# Side-chain edits in a minibinder against a Runella LytTR-type protein

The starting binder covered a surface of the target, an HTH LytTR-type domain-containing protein from Runella, that ran from leucines near the N terminus across central polar loops to the C-terminal helix. Every structure and binding outcome described here was computed, not measured.

Target sequence: MMNTYSFPLSTLGLPNLMIQTSDGKRPVNISEIVFLESARNYTFAYLTDGSRVITSKTIGIFESPFAKHGFIRINKSIIANLSYITESCKNEGYAIRLLNGQWHTCSRRRTSKVKKVIKQLKTL

Starting binder sequence: EKMTREEFLEGQKQFYKEFLKEKKKLIKKAKEEGKSKEEVEALRRSLDKAFAYNYRANEIVFLMNQ

Predicted complex (target, then binder):
């Protein structure tokens, strides 16, 4: 059985991926997540409503599965949901701004791919 | 190997068609369950928002795999 949504709404076309929070109160849908941030042995998920939740998994565990849903790792600490990018700029490297208004710097080795995707998304 | 632009766009068209069909079914079900006009409209907005998000996410994933 798919781990996406249980409702037979196949027209959404993508898995409705949920993550469990450390407090266990409810799973969080990836569409609610603006970005993930490394916190030693945990990962914070910053949500569209301005709140933050925590999961017990280290950030690297999310990189591959979340890439299938439009997330990209931009540096060792941050995996960004590109659905929520609002701006980008060249300022001592490359940085992107997300829905929460914060700027995040891309690491040098990741800049080329992130920049290419964002540039192409503007013309798609 | 890699999905072509034409294949991707056709997939997005099918996604939209299937979404419209499912949205219609869900709205009909809500009305049959006696939901208020306000509740039905809130459902409609929620479905449209979810579709828009996923439509956009498909674009991002397509570009990430090029």
């Amino acid at each position: 059985m798919m781990n996406t949504y249980s409702f037979p709404l196949s027209t959404l076309g993508l898995p409705n991926l949920m993550i469990q929070t450390s407090d266990g109160k409810r799973p969080v849908n990836i569409s609610e997540i603006v970005f993930l941030e490394s916190a030693r042995n945990y990962t914070f998920a910053y949500l569209t409503d301005g709140s933050r939740v925590i999961t017990s998994k280290t950030i690297g565990i999310f990189e591959s599965p979340f890439a299938k849903h439009g997330f990209i790792r931009i540096n060792k600490s941050i995996i960004a949901n590109l659905s929520y990018i609002t701006e980008s700029c060249k300022n001592e490297g490359y940085a992107i701004r997300l829905l929460n208004g914060q700027w995040h710097t891309c690491s040098r080795r990741r800049t080329s791919k992130v920049k290419k995707v964002i540039k192409q998304l503007k013309t798609l | 190997e890699k999905m072509t632009r034409e294949e991707f766009l056709e997939g997005q068209k099918q996604f939209y068609k299937e979404f419209l069909k499912e949205k219609k079914k869900l709205i009909k079900k809500a009305k049959e369950e006696g939901k208020s006009k306000e509740e039905v409209e809130a459902l409609r907005r929620s479905l449209d928002k979810a579709f828009a998000y996923n439509y956009r996410a498909n674009e991002i994933v397509f570009l990430m795999n090029q």

The 66-residue binder engaged this surface mainly through its second helix. Its Tyr53 lay against target Ser31, Ser83 and Tyr84 and hydrogen-bonded to Asn81. Further along that helix, Ile60, Val61, Leu63 and Met64 covered the target's His69–Gly70 region and C-terminal helix. Each step edited the binder and was compared with the reference, the best design up to that point.

## 1. Arg5Lys

Arg5, in the binder's first helix, only grazed target Leu124. Replacing it with lysine left predicted affinity essentially unchanged, and the starting design remained the reference. Lys5 brushed target Thr123 and Leu124, and in a shifted pose binder Met3 met target Tyr5. Exchanging one long cation for another probably mattered little at the rim.

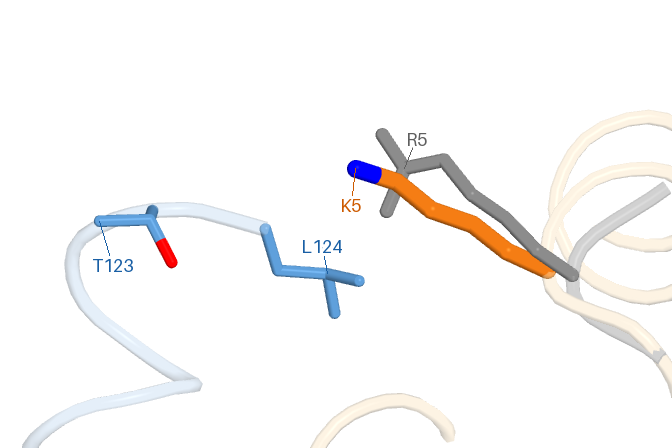
Arg5Lys near target Thr123 and Leu124, with the old side chain gray, the new one orange and target residues blue, as in all close-ups. Throughout, dashed lines are the polar contacts of just the one model drawn; only those that persist from model to model count as bonds in the text.

## 2. Leu47Tyr + Asn54Phe

In the second helix, Leu47 had no consistent target contact, while Asn54 rested on target Leu14. The pair was predicted to destabilize the complex severely and was dropped. No reliable pose emerged. The added aromatic bulk may have crowded the interface or the binder's own helices, but neither edit was tested alone.

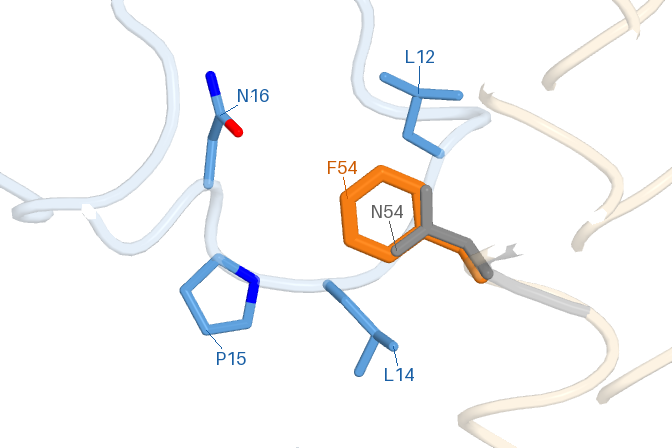
Asn54Phe overlaid on the reference pose, with target Leu12, Leu14, Pro15 and Asn16.

## 3. Leu9Phe + Ala57Ser

Leu9, in the first helix, made no lasting contact, and Ala57, in the second, lightly touched target His69 and Ser83. Predicted affinity rose, and this variant became the reference. Phe9 reached target Leu124, and Ser57 hydrogen-bonded to the backbone of target His69. The pose shifted, bringing binder Phe19 against target Leu12. Both the nonpolar contact and the small hydroxyl beside a loop backbone plausibly helped, although their shares could not be separated.

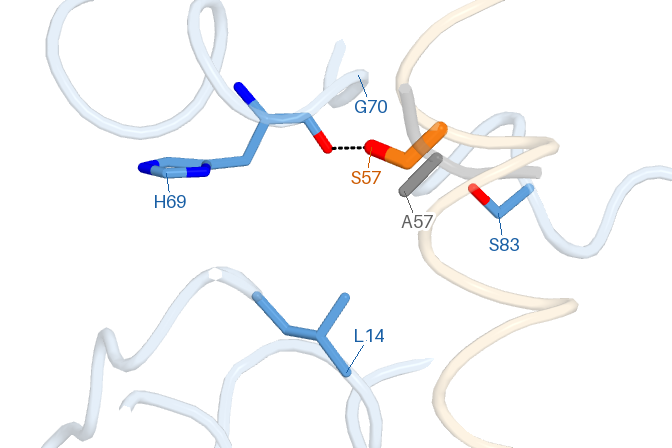
Ala57Ser among target Leu14, His69, Gly70 and Ser83.

## 4. Arg56Glu

Binder Arg56 lay against target Ser83 before this charge reversal. The result was a large predicted loss, with no dependable pose, and arginine was retained. Glutamate is shorter and cannot donate hydrogen bonds, so reach, donor capacity or positive charge may have mattered here.

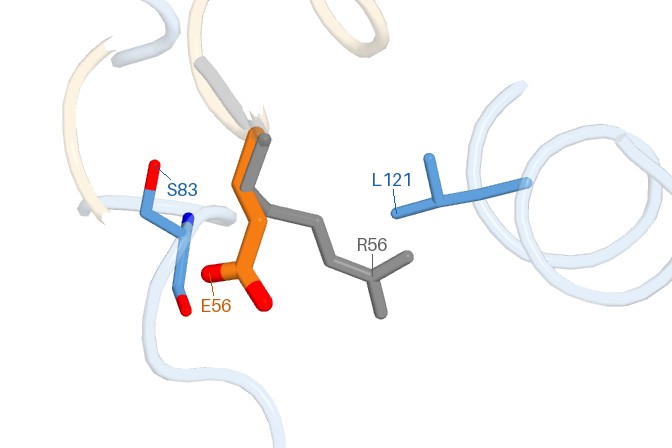
Arg56Glu overlaid on the reference pose, with target Ser83 and Leu121.

## 5. Phe9Thr + Ser57Thr

These edits replaced the binder residues that contacted target Leu124 and the His69 backbone, respectively. They were predicted to be tolerated without benefit, so the reference stood. Thr9 had no regular partner, whereas Thr57 leaned on target His69 and hydrogen-bonded to Ser83. Binder Tyr53 also gained contact with target Leu14. A small hydroxyl residue at position 57 apparently could use either polar partner, and Phe9 was dispensable in this combination.

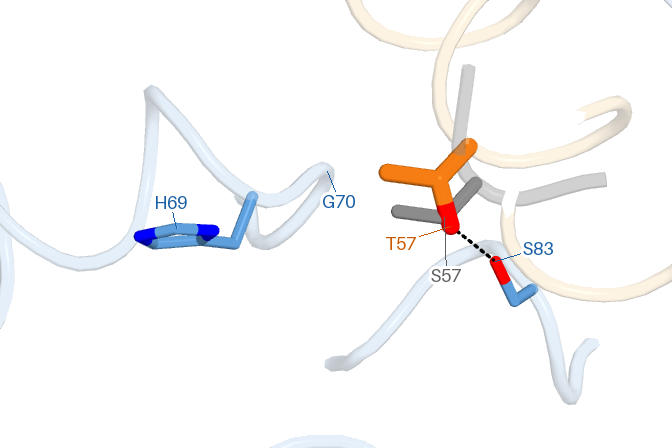
Ser57Thr beside target His69, Gly70 and Ser83.

## 6. Phe19Tyr + Ser57Pro

Phe19, in the first helix, sat against target Leu12, and Ser57 bonded to the target's His69 backbone. The combination was predicted to impair binding severely and was discarded. No credible pose was obtained. Proline was the likelier cause, since it removes the hydroxyl and disrupts helical hydrogen bonding, but a cost from Tyr19 could not be excluded.

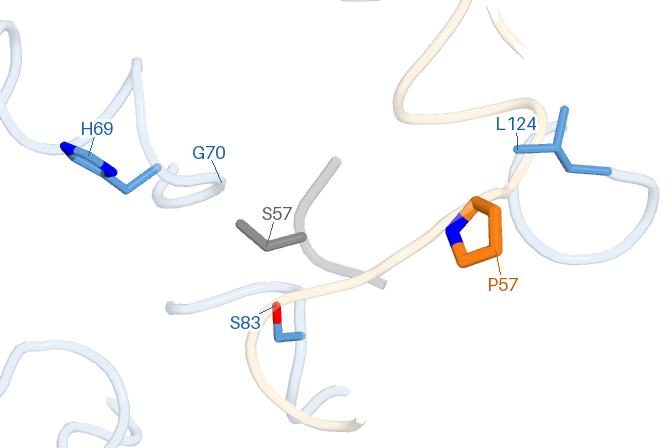
Ser57Pro overlaid on the reference pose, with target His69, Gly70, Ser83 and Leu124.

## 7. Glu59Tyr

Binder Glu59 rested on target Leu124. With tyrosine in its place, predicted affinity held level and the reference was kept. Tyr59 covered target Leu121 and Leu124, while binder Leu63 exchanged its Leu124 contact for Val117 and Tyr53 reached target Leu14. The ring suited the leucines chemically, but may have largely redistributed existing packing.

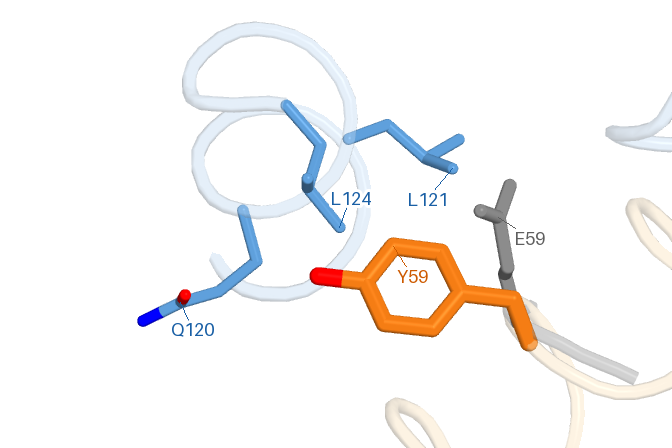
Glu59Tyr beside target Gln120, Leu121 and Leu124.

## 8. Ser46Asp + Glu59Asp

Both positions lay in the second helix, where Ser46 had no stable target partner and Glu59 contacted target Leu124. Predicted affinity fell sharply, and neither edit was kept. The binder could not be placed with confidence. Aspartate favors helices poorly, and at position 59 it would hold its charge close to a nonpolar patch; either effect may have contributed.

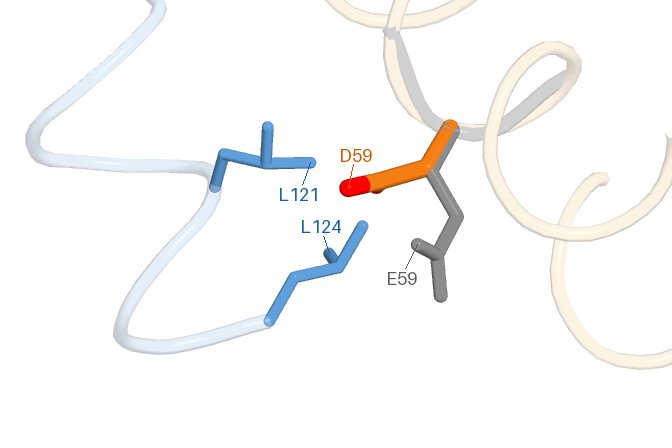
Glu59Asp overlaid on the reference pose, with target Leu121 and Leu124.

## 9. Lys49Leu

Lys49, in the second helix, did not consistently touch the target. Leucine was predicted to be neutral and was not adopted. It likewise found no partner, which probably explained the indifference, although binder Arg56 lost its packing against target Ser83.

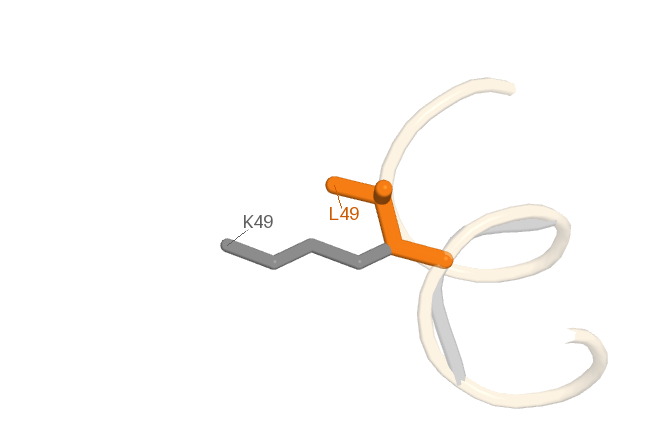
Lys49Leu, with the old binder overlaid on the new pose and no target residue close enough to draw.

## 10. Ala50Tyr + Tyr53Ser

Binder Ala50 had no regular contact, whereas Tyr53 lay against target Ser31, Ser83 and Tyr84 and bonded to Asn81. A large predicted loss followed, leaving the reference in place. No trustworthy pose remained. Serine could hardly reproduce the ring's surface or the reach of its hydroxyl, though added bulk at position 50 may also have interfered.

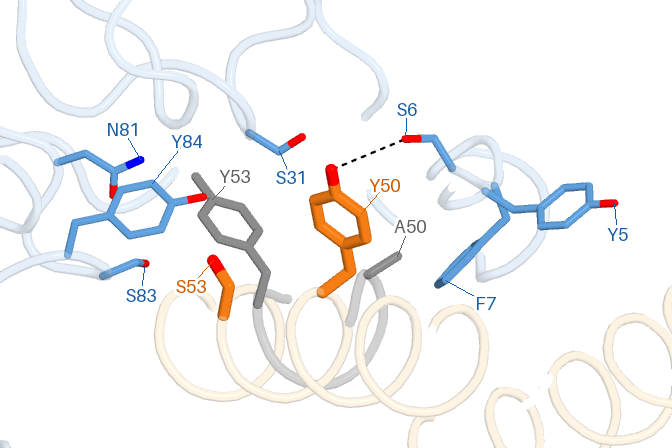
Ala50Tyr + Tyr53Ser with target Tyr5, Ser6, Phe7, Ser31, Asn81, Ser83 and Tyr84.

## 11. Ala50Val + Leu63Lys

Ala50 lacked a steady partner, while binder Leu63 nestled against Gln120, Leu121 and Leu124 of the target's C-terminal helix. The pair was predicted to be highly damaging and was rejected. The pose became uncertain. Placing a charge against leucines was a plausible cause, but this variant, like the previous one, also enlarged Ala50.

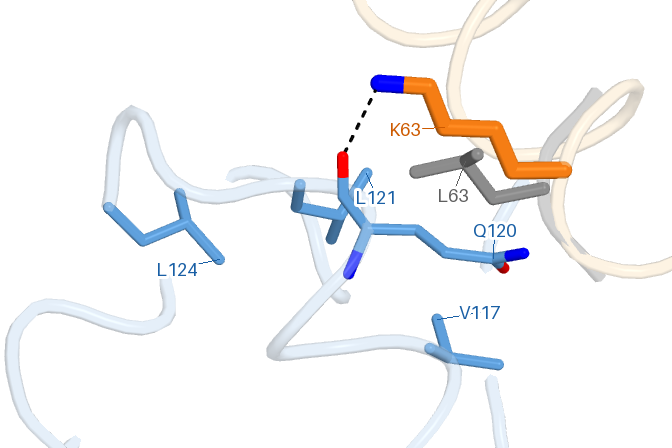
Leu63Lys beside target Val117, Gln120, Leu121 and Leu124.

## 12. Phe8Gln + Phe9Asp

In the first helix, Phe8 skimmed target Leu124 and Phe9 packed against it. The edits were predicted to destabilize the complex strongly and were not carried forward. No convincing pose was found. Because Thr9 had been accommodated in step 5, losing the Phe9 ring alone seemed an insufficient explanation. The new charge, or the removal of Phe8 from the binder's own packing, may have mattered more.

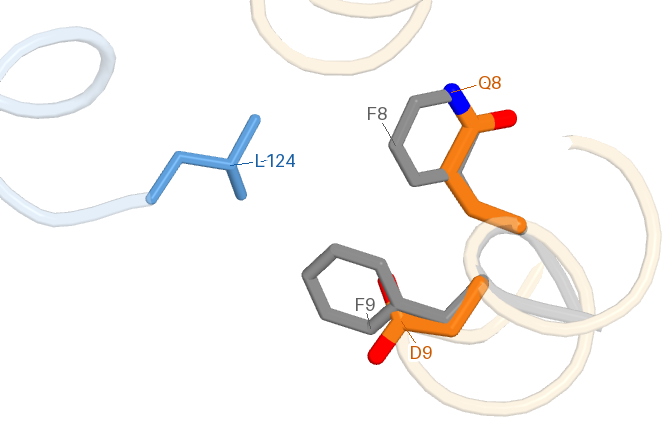
Phe8Gln + Phe9Asp overlaid on the reference pose, with target Leu124.

## 13. Tyr53Asn + Met64Arg

Binder Tyr53 occupied its site by target Asn81, Ser83 and Tyr84, and Met64 contacted target Ala67, Gly70, Ile72 and Val117. Predicted affinity fell steeply, so both original residues stayed. The variant had no well-defined pose. Asparagine lacked the ring and arginine brought charge to a nonpolar site, so either could have been responsible.

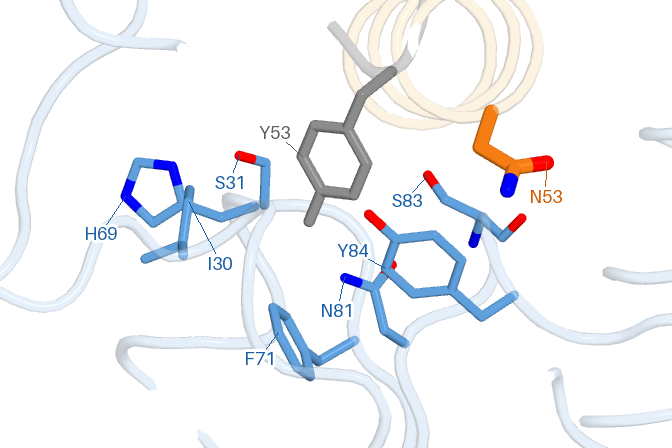
Tyr53Asn with target Ile30, Ser31, His69, Phe71, Asn81, Ser83 and Tyr84.

## 14. Phe51Tyr

Phe51, in the second helix, made no persistent contact with the target. Adding a hydroxyl was predicted to improve binding, and the variant became the reference. Tyr51 also stayed clear of the target, while binder Glu59 gained contact with target Leu121. The contacts did not readily explain the result; an indirect effect on the binder's helices was possible.

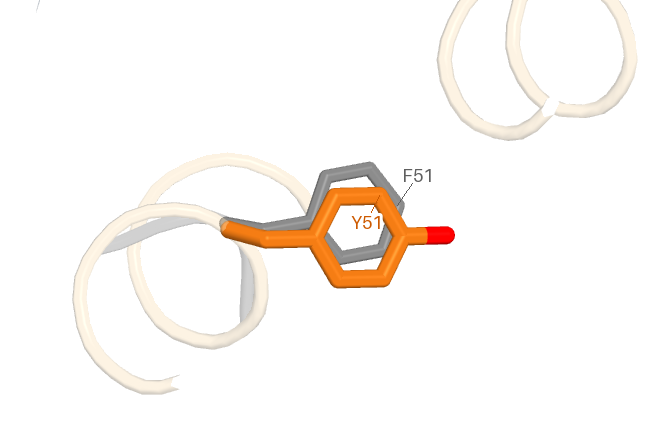
Phe51Tyr, with no target residue close enough to draw.

## 15. Arg56His

Arg56 now lay against both Ser83 and Leu121 of the target. Histidine produced a large predicted loss and was discarded. The binder adopted a different pose, in which His56 only brushed target His69. Together with step 4, this suggested a need for arginine's long, cationic side chain, which neither replacement supplied.

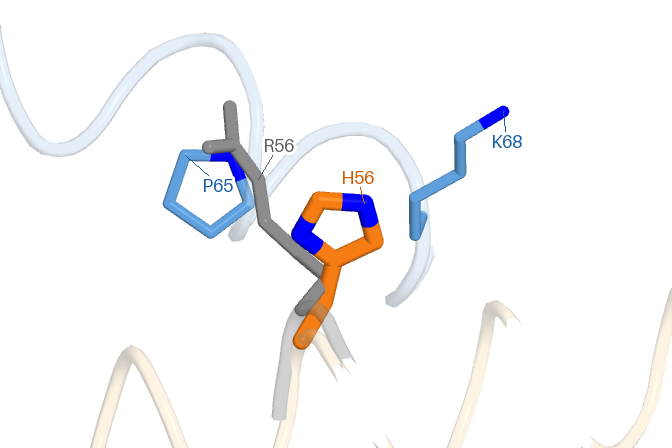
Arg56His near target Pro65 and Lys68, with the old binder overlaid on the new pose.

## 16. Met3Ile + Gln66Asn

At the binder's two ends, Met3 contacted target Met2 and Gln66 grazed target Lys116. The pair was predicted to impair binding, and the reference was unchanged. Ile3 had no lasting contact, while Asn66 still grazed Lys116. Loss of methionine's flexible reach was a possible cause, though it was not isolated.

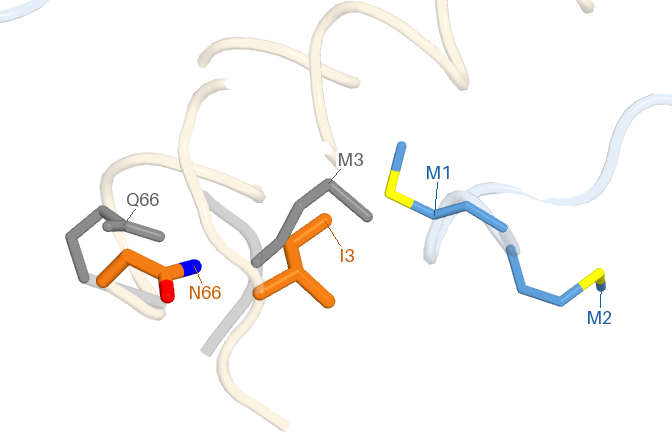
Met3Ile + Gln66Asn, with target Met1 and Met2.

## 17. Asn54Ala + Glu59Ala

Binder Asn54 by now only brushed target Leu12, and Glu59 rested on target Leu121 and Leu124. The two alanines gave a predicted gain and were carried forward. Ala54 settled against target Leu14, while Ala59 kept only slight contact with its leucines.

The pose shifted, bringing binder Leu26 onto target Phe7 and binder Lys35 and Leu43 onto target Tyr5. Binder Arg56 lost its contact with target Leu121, as did Met64 with target Val117. Small, helix-favoring side chains may have let the binder reseat and relieved polar groups near leucines, but neither edit could be credited alone.

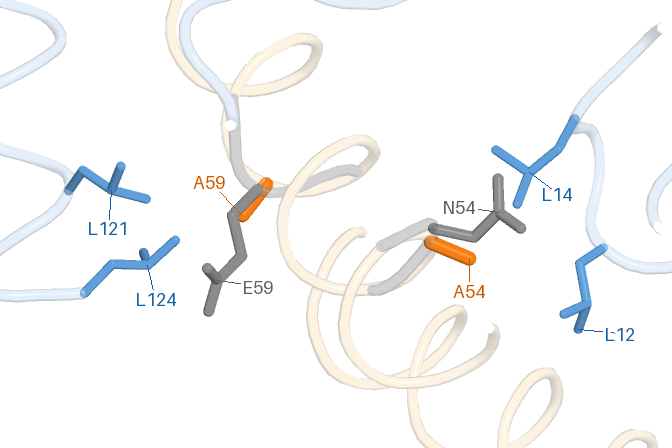
Asn54Ala + Glu59Ala with target Leu12, Leu14, Leu121 and Leu124.

## The final design and the target's preferences

The best design came from step 17 and carried Leu9Phe + Phe51Tyr + Asn54Ala + Ala57Ser + Glu59Ala. It showed a large predicted gain over the start and a confidently modelled interface.

Final binder sequence: EKMTREEFFEGQKQFYKEFLKEKKKLIKKAKEEGKSKEEVEALRRSLDKAYAYAYRSNAIVFLMNQ

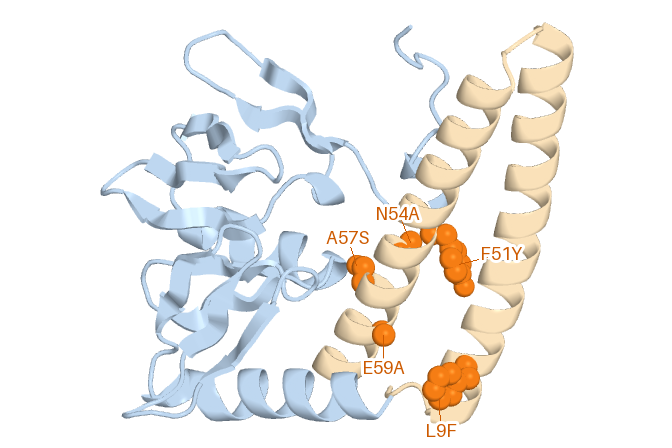
The final complex, with the target pale blue, the binder pale orange and side chains that differ from the start as orange spheres.

At the polar center, the predictions favored binder Tyr53, with its ring against target Leu14, Ser31, Ser83 and Tyr84 and a hydrogen bond to Asn81, although it was only ever replaced alongside another edit. The evidence was most direct for Arg56, which finally hydrogen-bonded to the target's Ser83 backbone. Position 57 suited a small hydroxyl residue able to reach target His69 or Ser83.

Around that center, the models favored nonpolar cover. Binder Ile60 and Leu63 lay on target Leu121, Val61 on His69, and Met64 on Ala67 and Gly70, while Phe8, Phe9, Phe62 and Leu63 surrounded target Leu124. Binder Leu26, Leu43 and Leu47 covered the target's Tyr5–Phe7 patch. Alanines at 54 and 59 were favored as a pair, and Tyr51 was favored without touching the target.

The predictions argued against glutamate or histidine at binder position 56. On the less certain evidence of paired edits, they also disfavored small polar residues at 53, proline at 57, aspartate at 46 and 59, added bulk at 47, 50 and 54, and charge at the nonpolar contacts made by 9, 63 and 64.